Researcher: The target is a HIT domain-containing protein from a Dehalococcoidia bacterium, and the site is a helix with neighbouring loops and strands. The binder is a nanobody, numbered sequentially rather than by an antibody scheme.

Target: MTRILGFLLPARLYHWLVVRLAGLPLVPARKLHRSVVFRHPLHLRDGHYLLVPTEFAPDVLTLPESTALCLQEDVMEWVEVSGWDYVLIVANFGAFQETPFLHVHLIRIGEPLAEFWDVQPNWLAVELEDDQQPFRAGRRVVRYNALENTAEVHTDIYLN

Starting nanobody: DVQLQESGGGLVQAGGSLRLSCAASGSISSFNTVGWWRQAPGKEREFVARIVDGERIKLADSVKGRFTISIDSAENTLALQMNRLKPEDTAVYYCFAFTDYVYWGQGTQVTVSS

Predicted complex (target, then binder):
């Protein structure tokens, strides 16, 4: 069910519709510098938002590094506006991406059970190694601690 | 329908002080997060300060020790006290409020002369 509309529309048209309809009464949203943010349409939990860049991109894998930094700035604007202490930031790609254009999940979480926290200068840029290219499905996961301004960054890659 | 209106901007010499206020059409205390952003000419907008749940205050590093953020419950306003102003503080200052959506004011100009 989750992919039916995405496969029936051309990706650029679907993206244009989402960005165009964001902020209407039925789809409340806010514009950031280069993106729109709206509450996840299923409303299954509090604190789950989607960030969609206003410039079309197919996925996170094709973003230039400078564009990923600009998108990261918009994510940080959301973090400060929302006041969330801990944020899970997820960009799916390949088979895990159910909508045929780049979108970023912004999820409020409690304090993460620790493993490691590192500062990362560009945590939305994704570059696959040569031996990872055949799998091209996965997710970029960032656990952001807004109290410390630190991020733990992972790229999970999965077999088809 | 929430309306936010900033006031208190103006021209001040370096080292001086200004107090900004933000009036809300509803109760300012009903929002989860309230605060201030600013945008200088030719620059990206920048976080200044915010209050979460009426208690947890965060200030940007560039303004710590000089700016104070508070809620005046009697006047139903959000305030930003700006002391020891520098030319680098010159910007349009925007009030914001968040619960399920973010609301912005129109902005007020602050100009700090050398």
């Amino acid at each position: 069910m989750t992919r039916i509309l995405g496969f029936l529309l051309p990706a650029r048209l679907y993206h244009w519709l989402v960005v165009r309809l964001a902020g209407l009464p039925l789809v409340p949203a806010r514009k950031l510098h280069r993106s729109v943010v709206f509450r996840h349409p299923l409303h299954l939990r509090d604190g789950h938002y989607l960030l969609v860049p206003t410039e079309f991109a197919p996925d996170v894998l094709t973003l230039p590094e400078s564009t990923a930094l600009c998108l990261q700035e918009d994510v940080m604007e959301w973090v400060e506006v929302s006041g969330w202490d801990y944020v899970l930031i997820v960009a799916n790609f390949g088979a895990f991406q159910e909508t045929p254009f780049l979108h970023v999940h912004l999820i409020r979480i409690g304090e993460p059970l620790a493993e490691f926290w590192d500062v990362q200068p560009n945590w939305l840029a994704v570059e696959l190694e040569d031996d990872q290219q055949p799998f091209r499905a996965g997710r970029r996961v960032v656990r952001y601690n807004a109290l410390e301004n630190t991020a733990e960054v992972h790229t999970d890659i999965y077999l088809n | 329908d929430v309306q936010l209106q900033e006031s208190g901007g103006g021209l001040v010499q370096a080292g001086g002080s200004l107090r900004l206020s933000c009036a809300a059409s509803g109760s300012i205390s009903s929002f989860n997060t309230v605060g201030w952003w600013r945008q200088a000419p030719g620059k990206e907008r920048e976080f200044v300060a915010r209050i979460v749940d009426g208690e947890r205050i965060k200030l940007a590093d560039s303004v710590k020790g000089r700016f104070t953020i508070s809620i005046d419950s009697a006047e139903n306003t959000l305030a930003l006290q700006m002391n020891r102003l520098k030319p680098e503080d010159t910007a349009v200052y925007y009030c914001f409020a968040f619960t399920d959506y973010v609301y912005w004011g129109q902005g007020t100009q602050v100009t700090v002369s050398s």

Modeller: Every structure and binding outcome here is computed, and none is measured. Initially, the nanobody's framework and CDR3 cover the target helix around Glu80 and Val81. CDR2 sits by the target's Gly83 and Asp85, and CDR3 also reaches its Arg30 loop. Each design is compared with the parent, the best design so far.

Researcher: Can I order T33I with Y101R without worrying about losing binding?

Modeller: No, predicted binding drops sharply. In the parent, CDR1's Thr33 hydrogen-bonds to the backbone of target Ser82, and CDR3's Tyr101 rests against target Pro28. Isoleucine lacks threonine's hydroxyl, and arginine might be repelled by target Arg30, but no reliable pose emerges and either mutation could be responsible.

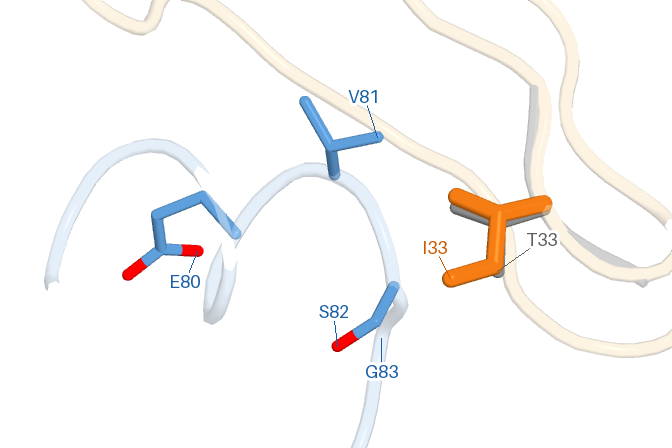
T33I laid onto the parent's pose, with the old side chain gray, the new one orange and target residues Glu80 to Gly83 blue. Each close-up shows one of several predicted models, with close polar atoms joined by dashes; the text follows the consensus of the predictions, so the two can differ.

Researcher: Can you tell me whether combining V52S, F96L and V102I improves or worsens binding?

Modeller: It improves predicted binding, so all three carry forward. In CDR2, Ser52 lies against target Gly83 as valine did. In CDR3, Leu96 only grazes target Val81, where phenylalanine packed, and Ile102 keeps the packing on target Arg30 and Val81 but loses a backbone hydrogen bond. Elsewhere, binder Arg50 gains a salt bridge with target Glu80. The interface may settle differently, though no single mutation can take the credit.

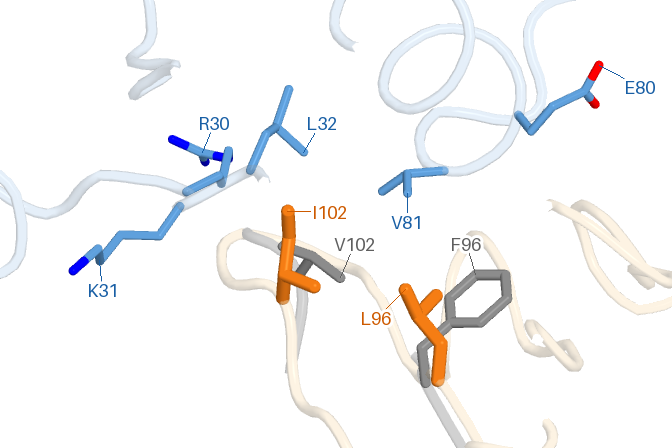
V102I and F96L, with target Arg30, Leu32, Glu80 and Val81.

Researcher: Would ordering R50F give me a better binder than I have now?

Modeller: No, a far worse one is predicted, with no dependable pose. Arg50 in CDR2 pairs with target Glu80 and touches target Gly83. Phenylalanine offers bulk without charge, probably a poor match for that carboxylate.

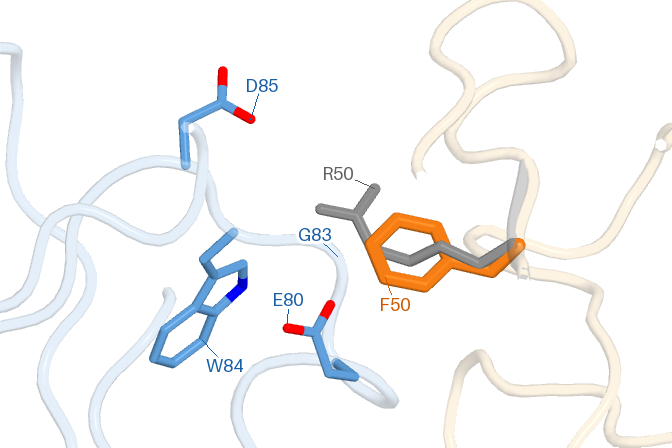
R50F laid onto the parent's pose, with target Glu80 and Gly83.

Researcher: Would T99I be a stronger or a weaker candidate?

Modeller: Much weaker, the prediction suggests, and it cannot be placed reliably. Thr99 in CDR3 only brushes target Arg30, so its contacts don't explain the loss.

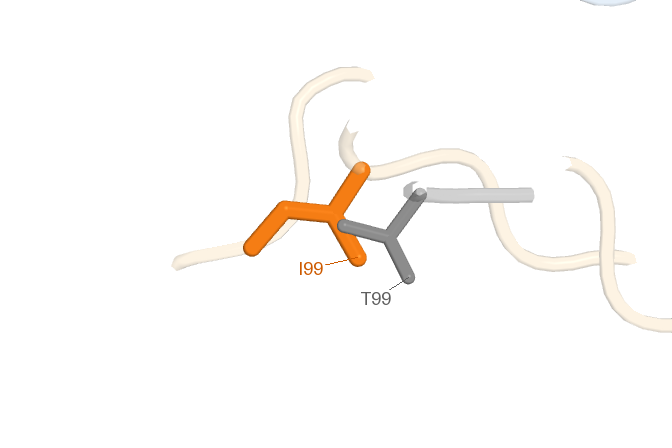
T99I, with no target residue close enough to be drawn.

Researcher: Assess whether Y101E damages binding.

Modeller: It doesn't; predicted binding improves, and this becomes the parent. Binder position 101 trades packing against target Pro28 for a salt bridge with target Arg30, and binder Asp100 gains a bridge to the same arginine. Two adjacent acids seem to suit this basic patch.

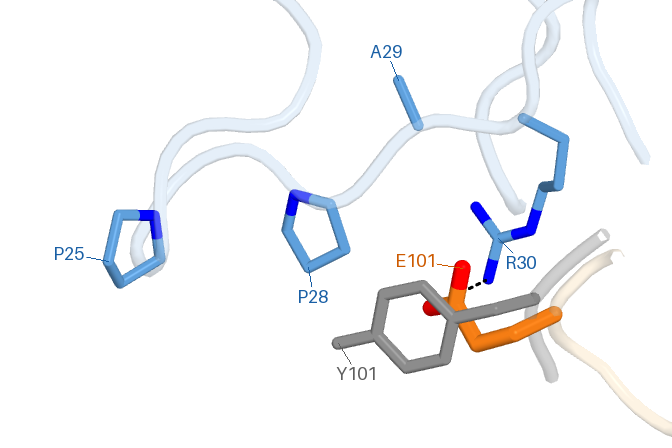
Y101E, with target Pro28, Ala29 and Arg30.

Researcher: Should D53N go into the affinity-maturation round?

Modeller: No, it is predicted to undermine binding badly. Asp53 in CDR2 forms a salt bridge with target Arg108, which the neutral asparagine hardly contacts. Farther away, binder Arg50 stops packing against target Glu80, and binder Asp100 loses its bonds to target Arg30, so the damage may extend beyond one charge pair.

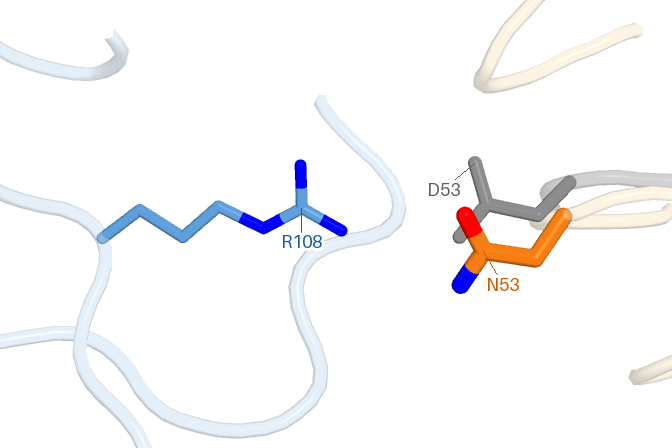
D53N, with target Arg108.

Researcher: Can I order S52L with K58S and expect to keep binding?

Modeller: No, computed binding falls steeply, leaving no trustworthy pose. The parent's Ser52 hydrogen-bonds to the backbone of target Gly83. Lys58, also in CDR2, pairs with target Glu80 and hydrogen-bonds to the target's Asn149 and Ala146 backbone. Leucine has no hydroxyl, and serine lacks lysine's reach and charge, so both could contribute.

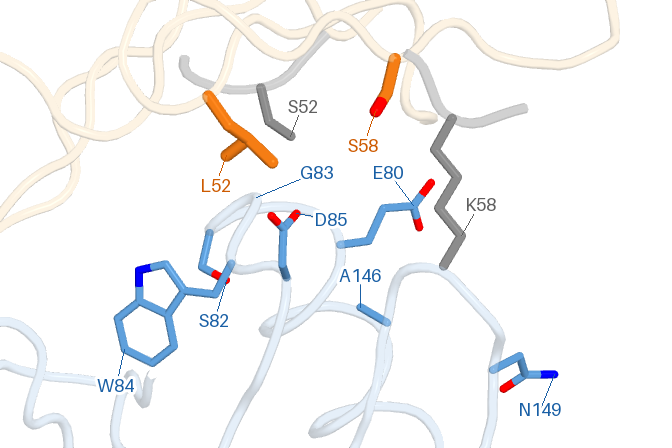
K58S and S52L, with target Glu80, Gly83, Ala146 and Asn149.

Researcher: Does D53Q with E101D improve or worsen binding?

Modeller: Neither; the prediction looks neutral, and the parent stays. The shorter binder Asp101 still pairs with target Arg30, while binder Gln53 gives up the salt bridge to target Arg108 and scarcely touches it. Losing that bridge therefore may not explain D53N, unless E101D compensates here.

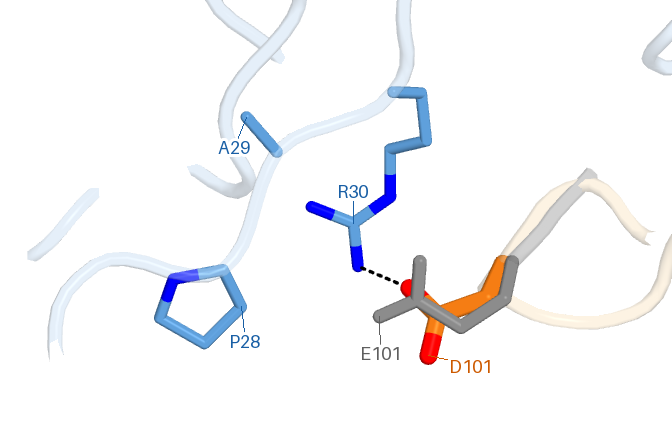
E101D, with target Pro28, Ala29 and Arg30.

Researcher: Would N32D with T99K give me a better binder?

Modeller: Yes, a better one is predicted, and both mutations are kept. Binder Asn32, in CDR1, and Thr99 lightly touch target Ser82 and Tyr49 respectively, and neither replacement makes a lasting contact. Binder Thr33 gains packing against target Ser82, while binder Arg56 comes near the like-charged target Arg108. These mixed changes don't clearly explain the gain or show which mutation matters.

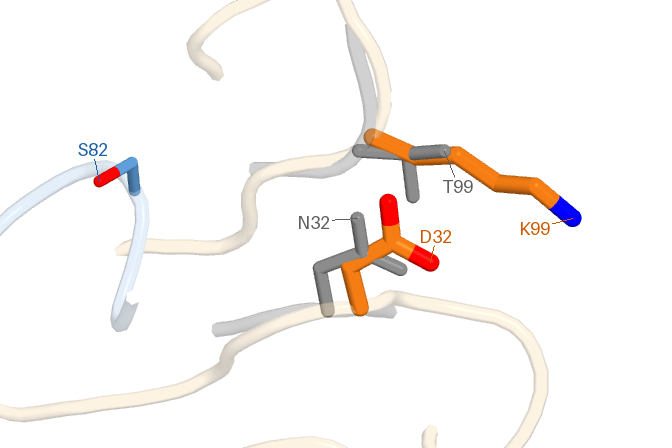
N32D and T99K, with target Ser82.

Researcher: Would the D100F design be stronger or weaker?

Modeller: Far weaker, as modelled. Asp100 in CDR3 forms salt bridges with target Arg30 and Arg39 and a hydrogen bond with target Tyr49. Phenylalanine leans on that Arg39 and bonds to Tyr49 through its own backbone, but both bridges vanish, and CDR2 loses some contacts too. Packing apparently cannot replace charge here.

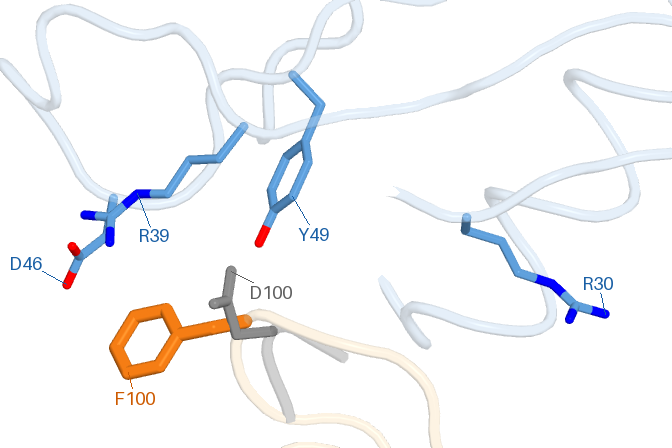
D100F, with target Arg30, Arg39 and Tyr49.

Researcher: Assess whether S52L alone damages binding.

Modeller: It does; predicted binding suffers severely even with binder Lys58 intact, and no convincing pose remains. Binder Ser52 sits against target Gly83 and bonds to its backbone. The starting valine fits here without a hydroxyl, so leucine's extra size is the likelier problem.

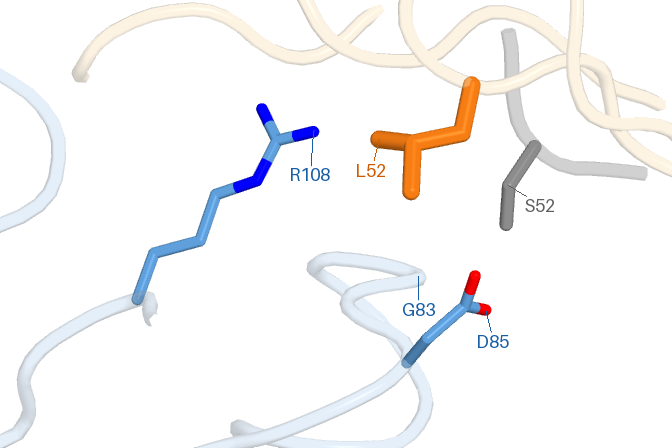
S52L, with target Gly83, Asp85 and Arg108.

Researcher: Should R50Y go forward for affinity maturation?

Modeller: No, it is expected to weaken binding greatly, and its placement is uncertain. In this parent, Arg50 both pairs with target Glu80 and hydrogen-bonds to the backbone of target Gly83. Tyrosine can donate a hydrogen bond, but like phenylalanine it lacks the positive charge that probably matters here.

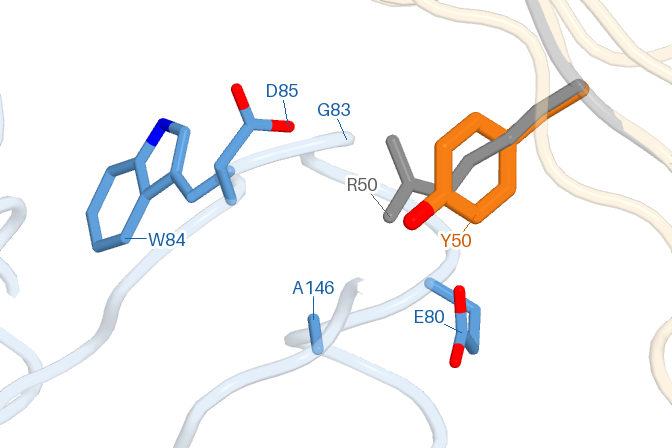
R50Y laid onto the parent's pose, with target Glu80, Gly83 and Ala146.

Researcher: Can I order I102Q without risking binding?

Modeller: No, a large drop is predicted, with no settled pose. Ile102 in CDR3 packs against target Val81 and Arg30, as the starting valine does. A polar amide probably sits poorly against that nonpolar valine and the arginine's hydrocarbon stem.

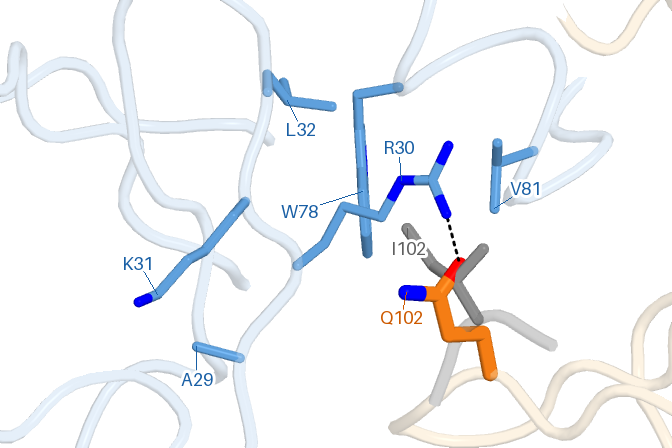
I102Q, with target Arg30, Leu32, Trp78 and Val81.

Researcher: Can you tell me whether R50G with R56D helps or hurts?

Modeller: It hurts predicted binding badly, and the complex cannot be modelled with confidence. The parent's Arg50 and Arg56, both in CDR2, pair with target Glu80 and Asp85 respectively. Glycine removes one partner, and aspartate would face the other acid with a like charge. Their separate effects are unresolved.

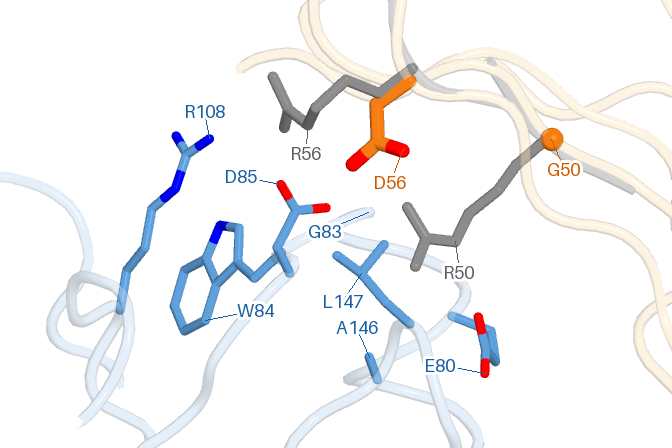
R50G and R56D laid onto the parent's pose, with target Glu80, Asp85 and Arg108.

Researcher: Would ordering R56Y give me a better binder?

Modeller: No, the prediction is a much worse binder without a reliable pose. Binder Arg56 lies against target Asp85 and forms a salt bridge with it, though close to target Arg108. Tyrosine would remove both attraction and repulsion, and the attraction appears to count for more.

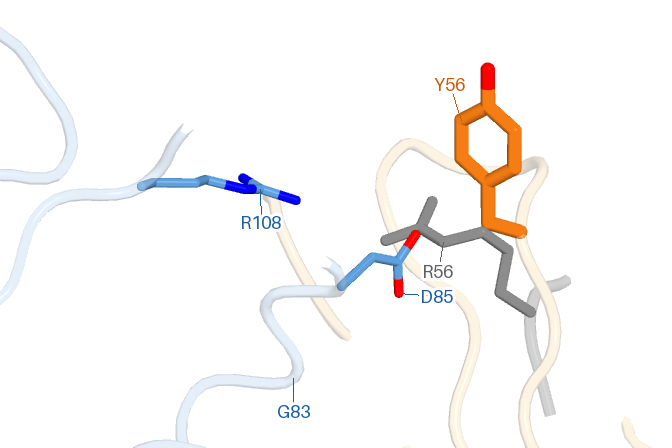
R56Y, with target Gly83, Asp85 and Arg108.

Researcher: Would S52G make a stronger or a weaker candidate?

Modeller: Weaker, by prediction, though less drastically than S52L. Glycine loses serine's hydrogen bond and most of its contact with target Gly83. Binder Asp53 gains contacts along target Gly83 to Asp85, but binder Arg56 and Phe98 lose packing against target Asp85 and Val81 respectively. The new contacts apparently don't compensate.

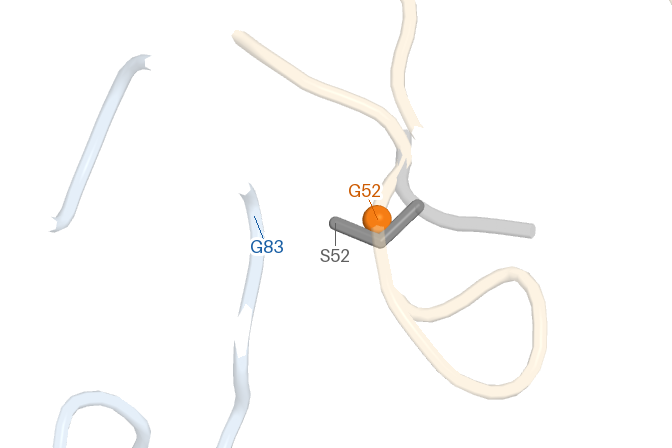
S52G, with target Gly83.

Researcher: Assess whether R50Y with D100E damages binding.

Modeller: It does; computed binding suffers heavily, and no credible pose appears. Tyrosine cannot reproduce binder Arg50's salt bridge to target Glu80. Glutamate keeps the charge that binder Asp100 presents to target Arg30 and Arg39, on a longer side chain. Since R50Y alone fares badly too, this says little about D100E.

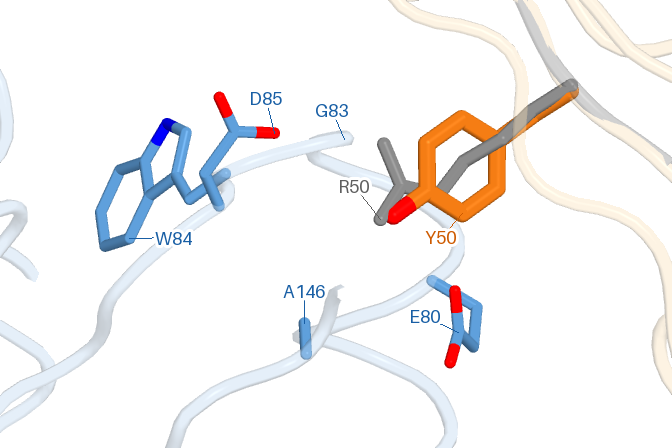
R50Y laid onto the parent's pose, with target Glu80, Gly83 and Asp85.

Researcher: Which design is best overall?

Modeller: The one carrying N32D, V52S, F96L, T99K, Y101E and V102I. It is predicted to bind far better than the start, with a confidently modelled interface.

Final nanobody: DVQLQESGGGLVQAGGSLRLSCAASGSISSFDTVGWWRQAPGKEREFVARISDGERIKLADSVKGRFTISIDSAENTLALQMNRLKPEDTAVYYCLAFKDEIYWGQGTQVTVSS

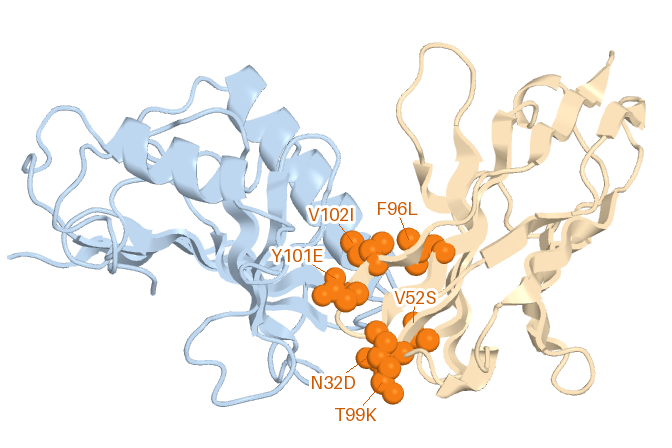
The whole final complex, with the target pale blue, the binder pale orange and side chains that differ from the start as orange spheres.

Researcher: What does this target want from a binder?

Modeller: The predictions favor a nonpolar centre flanked by matched charges. Binder Trp37, Phe47, Leu96, Phe98 and Ile102 cover the target helix around Glu80 and Val81, although only positions 96 and 102 are varied here. In CDR2, they favor positive Arg50 and Arg56 facing target Glu80 and Asp85, and a small hydrogen-bonding Ser52 against target Gly83. In CDR3, they favor acids at 100 and 101 facing target Arg30, with Asp100 also reaching target Arg39.

Binder Thr33 and Lys58 make polar contacts that look worth keeping, but neither is changed alone. Aspartate is the safer choice at binder position 53, although the evidence for its salt bridge is mixed. On the binder, the predictions argue against aromatic rings at 50, 56 and 100, leucine or glycine at 52, asparagine at 53, isoleucine at 99 and a polar amide at 102.